Biochemist: The target is a thioredoxin-like fold domain-containing protein from Candidatus Altarchaeota: MVKLILYTGTNCPKCPAAHEIVEEVANELGLVYDRDYVVKNIDEEEVMIEALQYQIASTPAIVINDEAVFIAEVPTKEELLDKLKN

The starting nanobody, numbered sequentially, is: DVQLQASGGGSVQAGGSLRLSCVASQNITTFLYMGWYRQVPGSQRERVALIYGDIIMIAGSVEGRFTISRDNAKNSIYLQMNNLKPEDSAVYYCRARSSRSYWGQGTQVTVSS

In silico complex, binder last:
């Protein structure tokens, strides 16, 4: 099972682009929201603490299977697909 | 009971600098995190910067201009504010989080054009 978390924030100029890439990849791979991936906003304190436990201090950030794979950057669709396919 | 005393606010012209201090009444290593928030009248408090263990989080709006630091021996955290802009004008509050939140009284920062 793939577990993907996209961390976003309200004052995050790059976050909309990262979200679009995640949705495109999720659609292509048939990932189901809440089952396989979720989008969380660090403006919520419990989300912020969760991200900090992954050593994430900036958004956007993507965690795949409990590993932070992109921090403070927008991956290309190809880069994100590559991380999900091993 | 935890008490936080914030200080260092004041008035400066745009481009200026200020250093805020927050002194806690207990050992600050016992908190989950500490940080700085700011609020203008009519708005919600917004996170400016925090320290979680050795991790520092800075709000994007002040990245490159503000720095947070900690001195465990003095039970204090600091906010160094450089290249200040009028939009940085706010009441600044320090916060310490454990099982509950503790807030300082706030210190006013006013940046004039």
């Amino acid at each position: 099972m793939v577990k993907l978390i996209l961390y976003t924030g309200t004052n995050c100029p790059k976050c909309p682009a990262a979200h679009e890439i995640v949705e495109e990849v999720a659609n292509e791979l048939g990932l189901v929201y809440d089952r396989d991936y979720v989008v969380k906003n660090i403006d919520e304190e419990e989300v912020m603490i969760e991200a900090l436990q992954y050593q994430i201090a900036s958004t956007p950030a993507i965690v795949i299977n409990d590993e932070a794979v992109f921090i403070a950057e927008v991956p290309t669709k190809e880069e994100l697909l590559d991380k999900l396919k091993n | 009971d935890v008490q936080l005393q914030a200080s260092g606010g004041g008035s400066v012209q745009a481009g200026g600098s200020l250093r805020l201090s927050c002194v806690a009444s207990q050992n600050i290593t016992t908190f989950l995190y500490m940080g700085w928030y700011r609020q203008v009248p009519g708005s919600q408090r917004e996170r400016v910067a925090l320290i979680y263990g050795d991790i520092i989080m800075i709000a994007g709006s002040v990245e490159g201009r503000f720095t947070i630091s900690r001195d465990n021996a003095k039970n204090s955290i600091y906010l160094q504010m450089n290249n200040l802009k009028p939009e940085d004008s706010a009441v600044y509050y320090c916060r310490a989080r454990s099982s509950r939140s503790y807030w300082g009284q706030g210190t006013q920062v006013t940046v004039s054009s």

Structural biologist: Every structure and outcome here is a computed prediction, not something measured in a laboratory.

Biochemist: What comes of I to P at position 56, in the binder's CDR2?

Structural biologist: Predicted binding is greatly reduced. I56 only grazes target A57, and with proline no reliable complex emerges. So small a contact hardly explains that; proline may distort the loop's backbone.

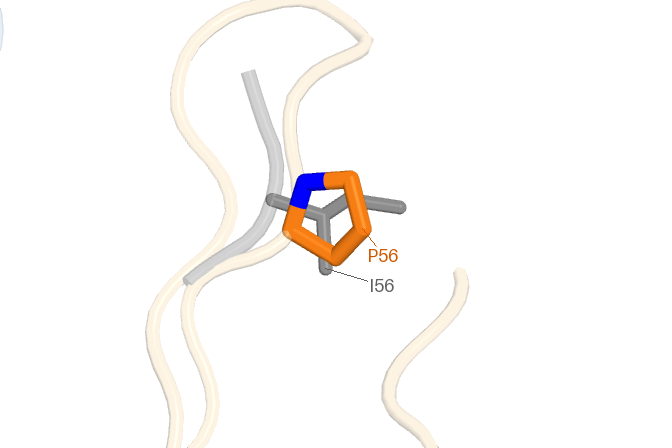
I to P at position 56, with no target residue near enough to draw; close-ups show old side chains gray, new ones orange and target residues blue. Each close-up shows one of several predicted models, with close polar atoms joined by dashes; the text follows the consensus of the predictions, so the two can differ.

Biochemist: And Y to W at position 52, also in CDR2?

Structural biologist: That candidate ranks far worse. Y52 rests against L52 on a target helix, whereas the tryptophan version finds no convincing placement. The double ring may be too bulky there.

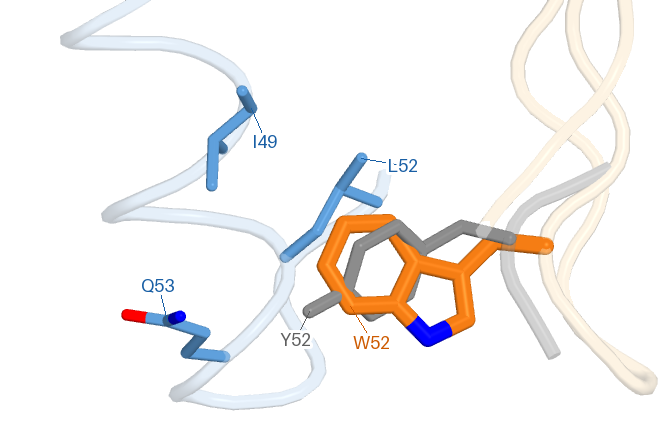
Y to W at position 52, beside target I49, L52 and Q53.

Biochemist: How about R to Q at position 97, in CDR3?

Structural biologist: The modelled interaction gets much weaker. R97 forms a salt bridge with target E45. Glutamine is shorter and neutral, and the binding position becomes uncertain, suggesting that the charge pair matters.

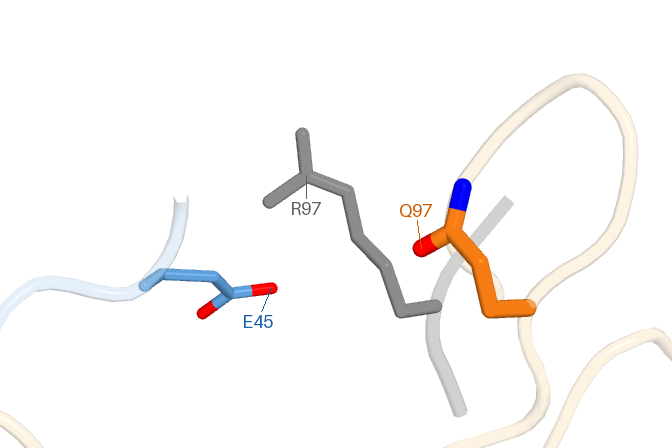
R to Q at position 97, with target E45.

Biochemist: What about two CDR1 substitutions, L to I at position 32 and Y to F at position 33?

Structural biologist: Predicted binding is essentially unchanged, so the starting design remains the current lead. Position 32 loses a faint touch on target I49. F33 still packs against target M48 and I49 but lacks the hydroxyl that hydrogen-bonds to E45. Binder R47 also loses its hydrogen bond to the target's I42 backbone. Neither bond seems essential.

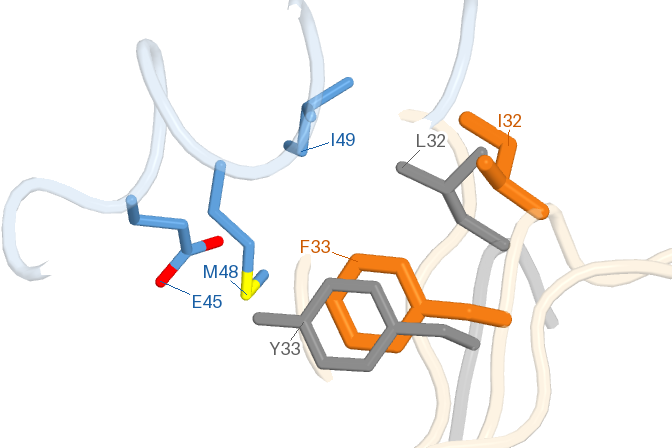
L to I at position 32 and Y to F at position 33, near target E45, M48 and I49.

Biochemist: How does M to F at position 57, in CDR2, fare?

Structural biologist: It is a far poorer predicted binder. Methionine lies against target M48, L52 and A57, while phenylalanine yields no dependable arrangement. A rigid ring probably cannot follow that surface as a flexible chain does.

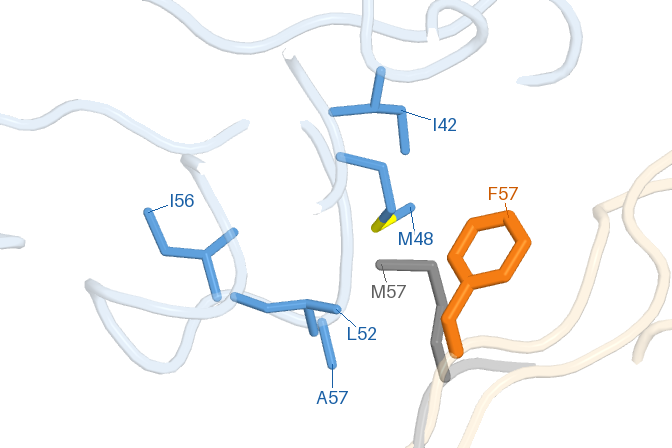
M to F at position 57, among target I42, M48, L52, I56 and A57.

Biochemist: And Y to S at position 33?

Structural biologist: This ranks far worse, with no trustworthy pose. Serine keeps a hydroxyl but gives up the ring that covers target M48 and I49, so the ring looks like the valuable part.

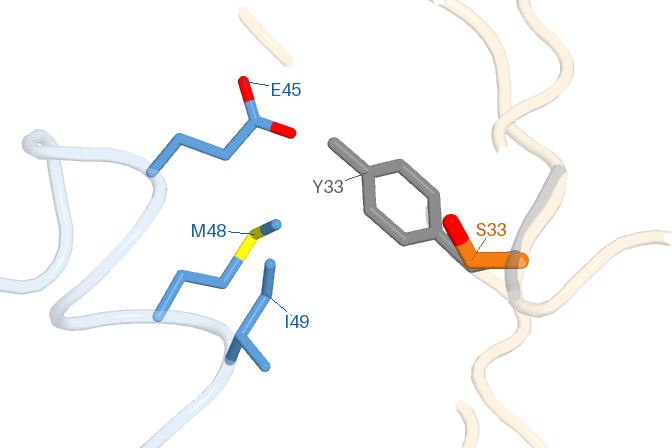
Y to S at position 33, laid onto the earlier design's pose, with target E45, M48 and I49.

Biochemist: What does L to F at position 50, in CDR2, do?

Structural biologist: It is expected to be a much weaker binder. L50 sits against target M48, and with phenylalanine the complex cannot be placed confidently. The ring may crowd that spot.

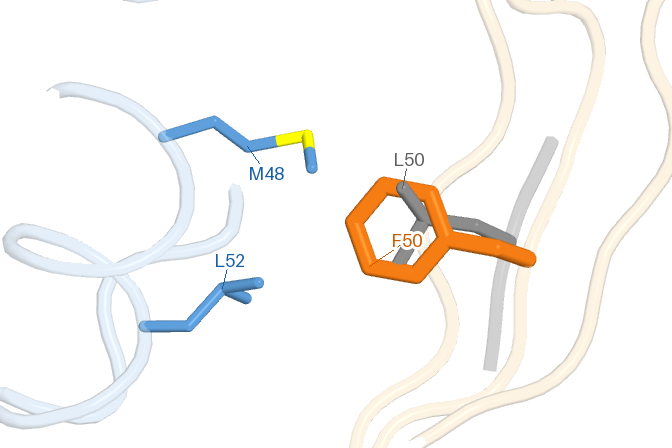
L to F at position 50, facing target M48 and L52.

Biochemist: Suppose we combine Y to F at position 33 with Y to F at position 52?

Structural biologist: The candidate ranks about the same and is not kept. Both rings retain their packing, F33 on target M48 and I49, F52 on target L52. The hydrogen bond from position 33 to E45 goes, while binder R97 adds a salt bridge to target E46. Both hydroxyls appear dispensable.

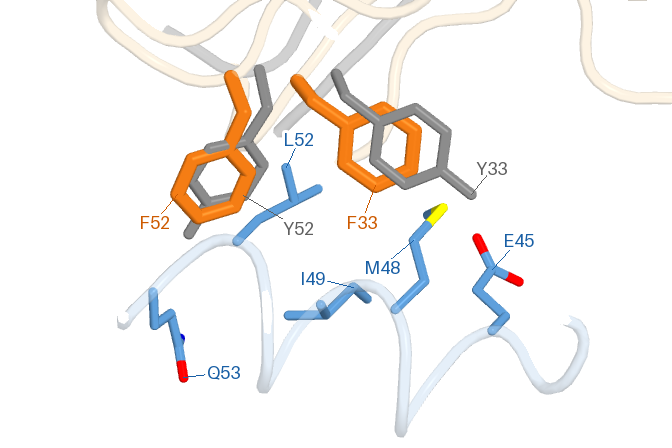
Y to F at positions 33 and 52, with target E45, M48, I49, L52 and Q53.

Biochemist: What about L to V at position 50?

Structural biologist: Predicted binding is improved, making this the current lead. Valine only brushes target M48 and L52, where leucine packed on M48, but binder M57 now reaches target I42. A smaller side chain may let its neighbours settle closer, which also fits the phenylalanine result.

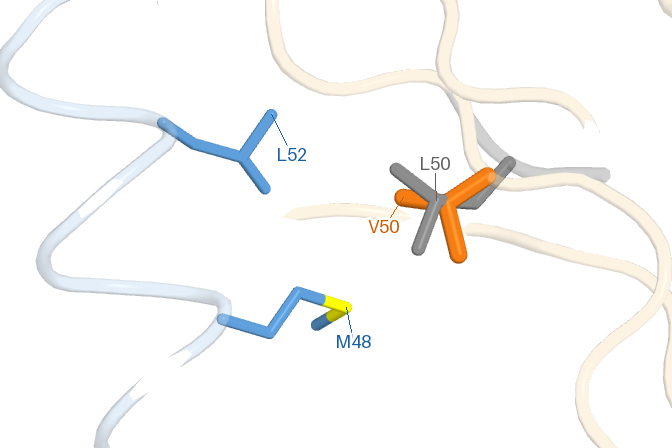
L to V at position 50, facing target M48 and L52.

Biochemist: With V50 in place, how does R to D at position 97 fare?

Structural biologist: The modelled interaction gets far weaker, and no credible pose remains. Aspartate replaces the salt-bridge partner of target E45 with a like charge, which presumably repels it.

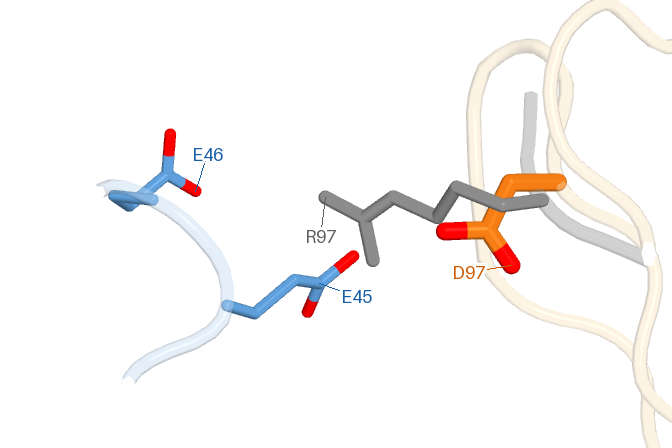
R to D at position 97, laid onto the earlier design's pose, with target E45 and E46.

Biochemist: And Y to F at position 33 together with M to Q at position 57?

Structural biologist: That pair ranks worse. F33 again keeps its packing and loses the bond to target E45. Polar Q57 merely skims target I42, M48 and A57, and leaves L52; methionine packed against all four. I suspect the glutamine, although this candidate doesn't separate the substitutions.

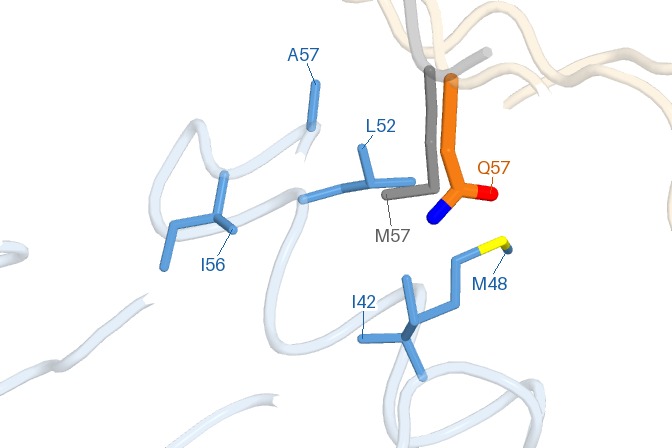
M to Q at position 57, among target I42, M48, L52, I56 and A57.

Biochemist: What happens with I to L at position 55, in CDR2, plus R to N at position 95, in CDR3?

Structural biologist: This is a better predicted binder, and both substitutions enter the current lead. Isoleucine packed on target L52 and Q55; leucine lies on Q55 and A57. N95 gives up arginine's salt bridge to target E45, but binder S101 now hydrogen-bonds to E45 and R97 gains a bridge to target E46. Neither substitution can be credited alone.

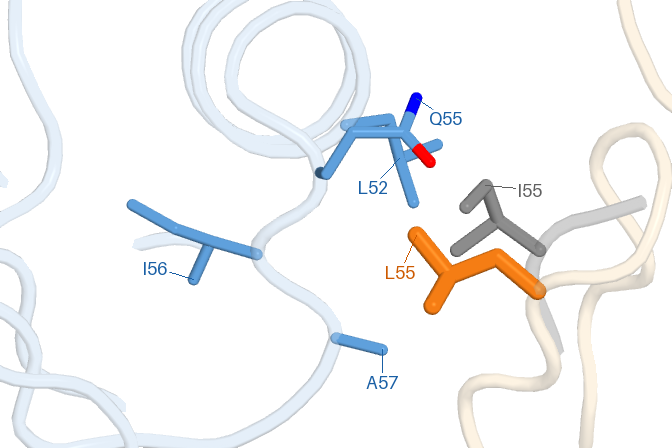
I to L at position 55, near target L52, Q55, I56 and A57.

Biochemist: How about R to G at position 97 and S to W at position 101, both in CDR3?

Structural biologist: Predicted binding is reduced. Glycine forfeits the salt bridges to target E45 and E46. Position 101 also leaves E45: in a different pose, tryptophan hydrogen-bonds to target H19 and packs on H19, E20 and E23. Those contacts apparently don't compensate, though either substitution could be responsible.

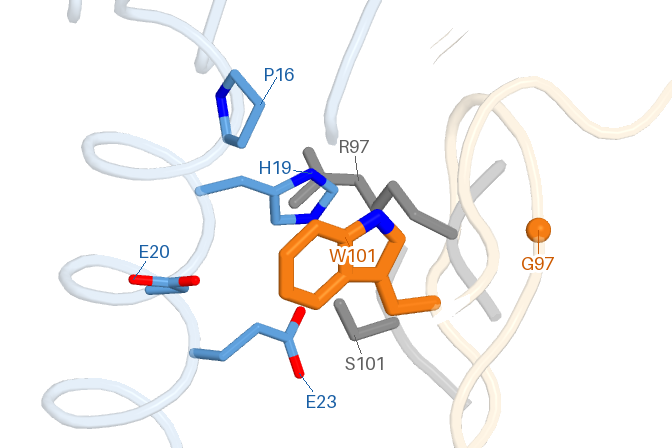
R to G at position 97 and S to W at position 101, the old binder laid onto the new pose, with target P16, H19, E20 and E23.

Biochemist: What comes of Y to Q at position 33?

Structural biologist: It ranks far worse, without a settled binding position. Glutamine could in principle hydrogen-bond to target E45, but like serine it offers no ring for the nonpolar surface at M48 and I49.

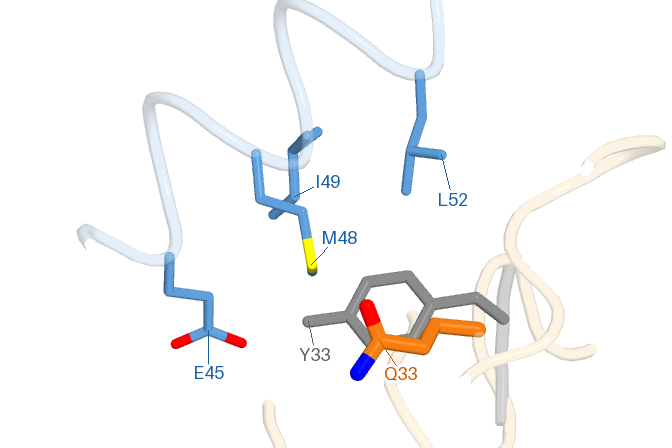
Y to Q at position 33, laid onto the earlier design's pose, with target E45, M48, I49 and L52.

Biochemist: And I to Y at position 56?

Structural biologist: The modelled interaction gets stronger, and Y56 joins the current lead. Tyrosine packs against target A57, which isoleucine scarcely reached, and the pose shifts. Binder R47 gains a hydrogen bond to target N11 involving the backbone, Y52 picks up target I49, and Y33 trades packing on I49 for E45. Binder L55 leaves target A57, and R97 loses its bridge to E46. The benefit may come from this resettling as much as from the ring.

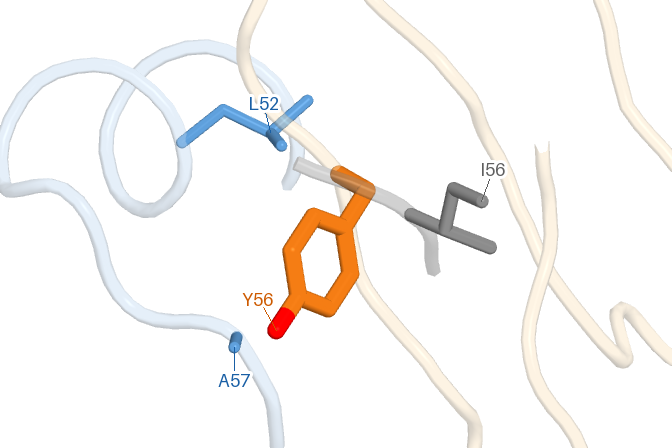
I to Y at position 56, near target L52 and A57.

Biochemist: On that background, what does M to F at position 57 do?

Structural biologist: It is expected to be a weaker binder. Methionine here contacts target I42, A51, L52, I56 and A57. Phenylalanine keeps I42 and A57 but swaps the rest for the more polar S58 and T59. Binder E46 gains contact with target N11, while L55 loses target Q55. Again, the ring seems the wrong shape.

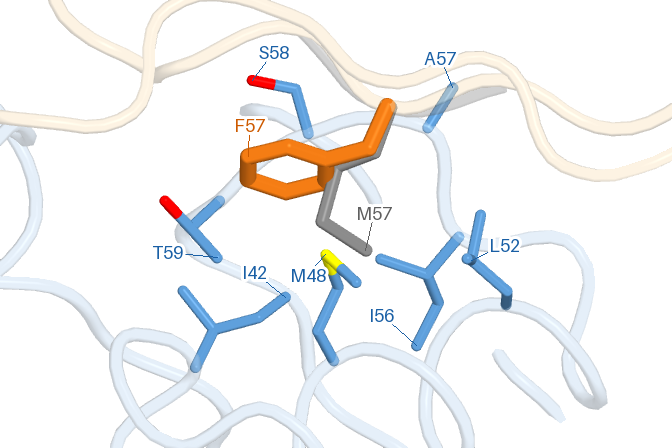
M to F at position 57, among target I42, M48, L52, I56, A57, S58 and T59.

Biochemist: And M to Q at position 57 by itself?

Structural biologist: Predicted binding is sharply reduced. Methionine's packing dwindles to light touches on target I42, M48 and A57. Binder R47 loses its bond to target N11, and binder E63 its contact with target A72. Glutamine is similar in length, so its polarity is the likely problem.

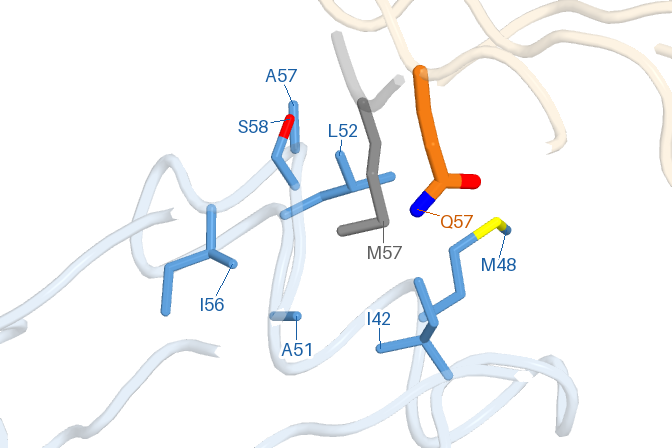
M to Q at position 57, with target I42, M48, A51, L52, I56, A57 and S58.

Biochemist: Which design is best overall?

Structural biologist: The one carrying L to V at position 50, I to L at 55, I to Y at 56 and R to N at 95. It ranks far better than the start, with a confidently predicted interface.

Its sequence is: DVQLQASGGGSVQAGGSLRLSCVASQNITTFLYMGWYRQVPGSQRERVAVIYGDLYMIAGSVEGRFTISRDNAKNSIYLQMNNLKPEDSAVYYCNARSSRSYWGQGTQVTVSS

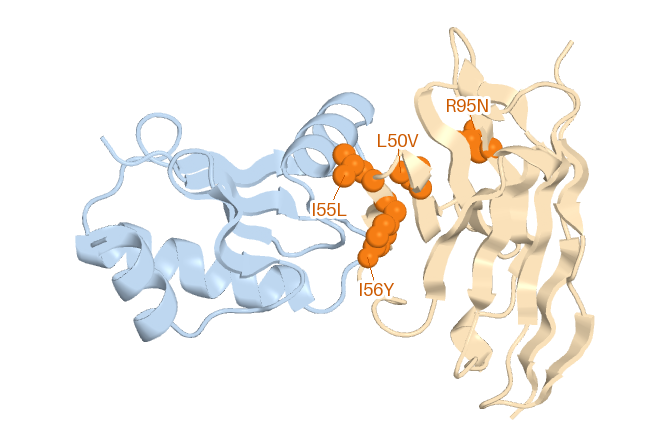
The final complex, target pale blue and binder pale orange, with side chains that differ from the start as orange spheres.

Biochemist: So what does this target want from a binder?

Structural biologist: The predictions favor nonpolar cover for the target's helical M48, I49 and L52 and the neighbouring loops. On the binder, that means a single aromatic ring at 33 and 52, compact valine at 50, flexible methionine at 57, and tyrosine at 56 against target A57. Arginine at 97 pairs with target E45, while the arginine at 95 can go, at least alongside L55.

Hydrogen bonds involving backbone atoms complete the modelled interface: binder R47 to target I42 and N11, I58 to target A57 and S58, and G60 and S61 to target N11. The predictions argue against polar replacements at 33 or 57, phenylalanine at 50 or 57, tryptophan at 52, proline at 56, and removing or reversing the charge at 97.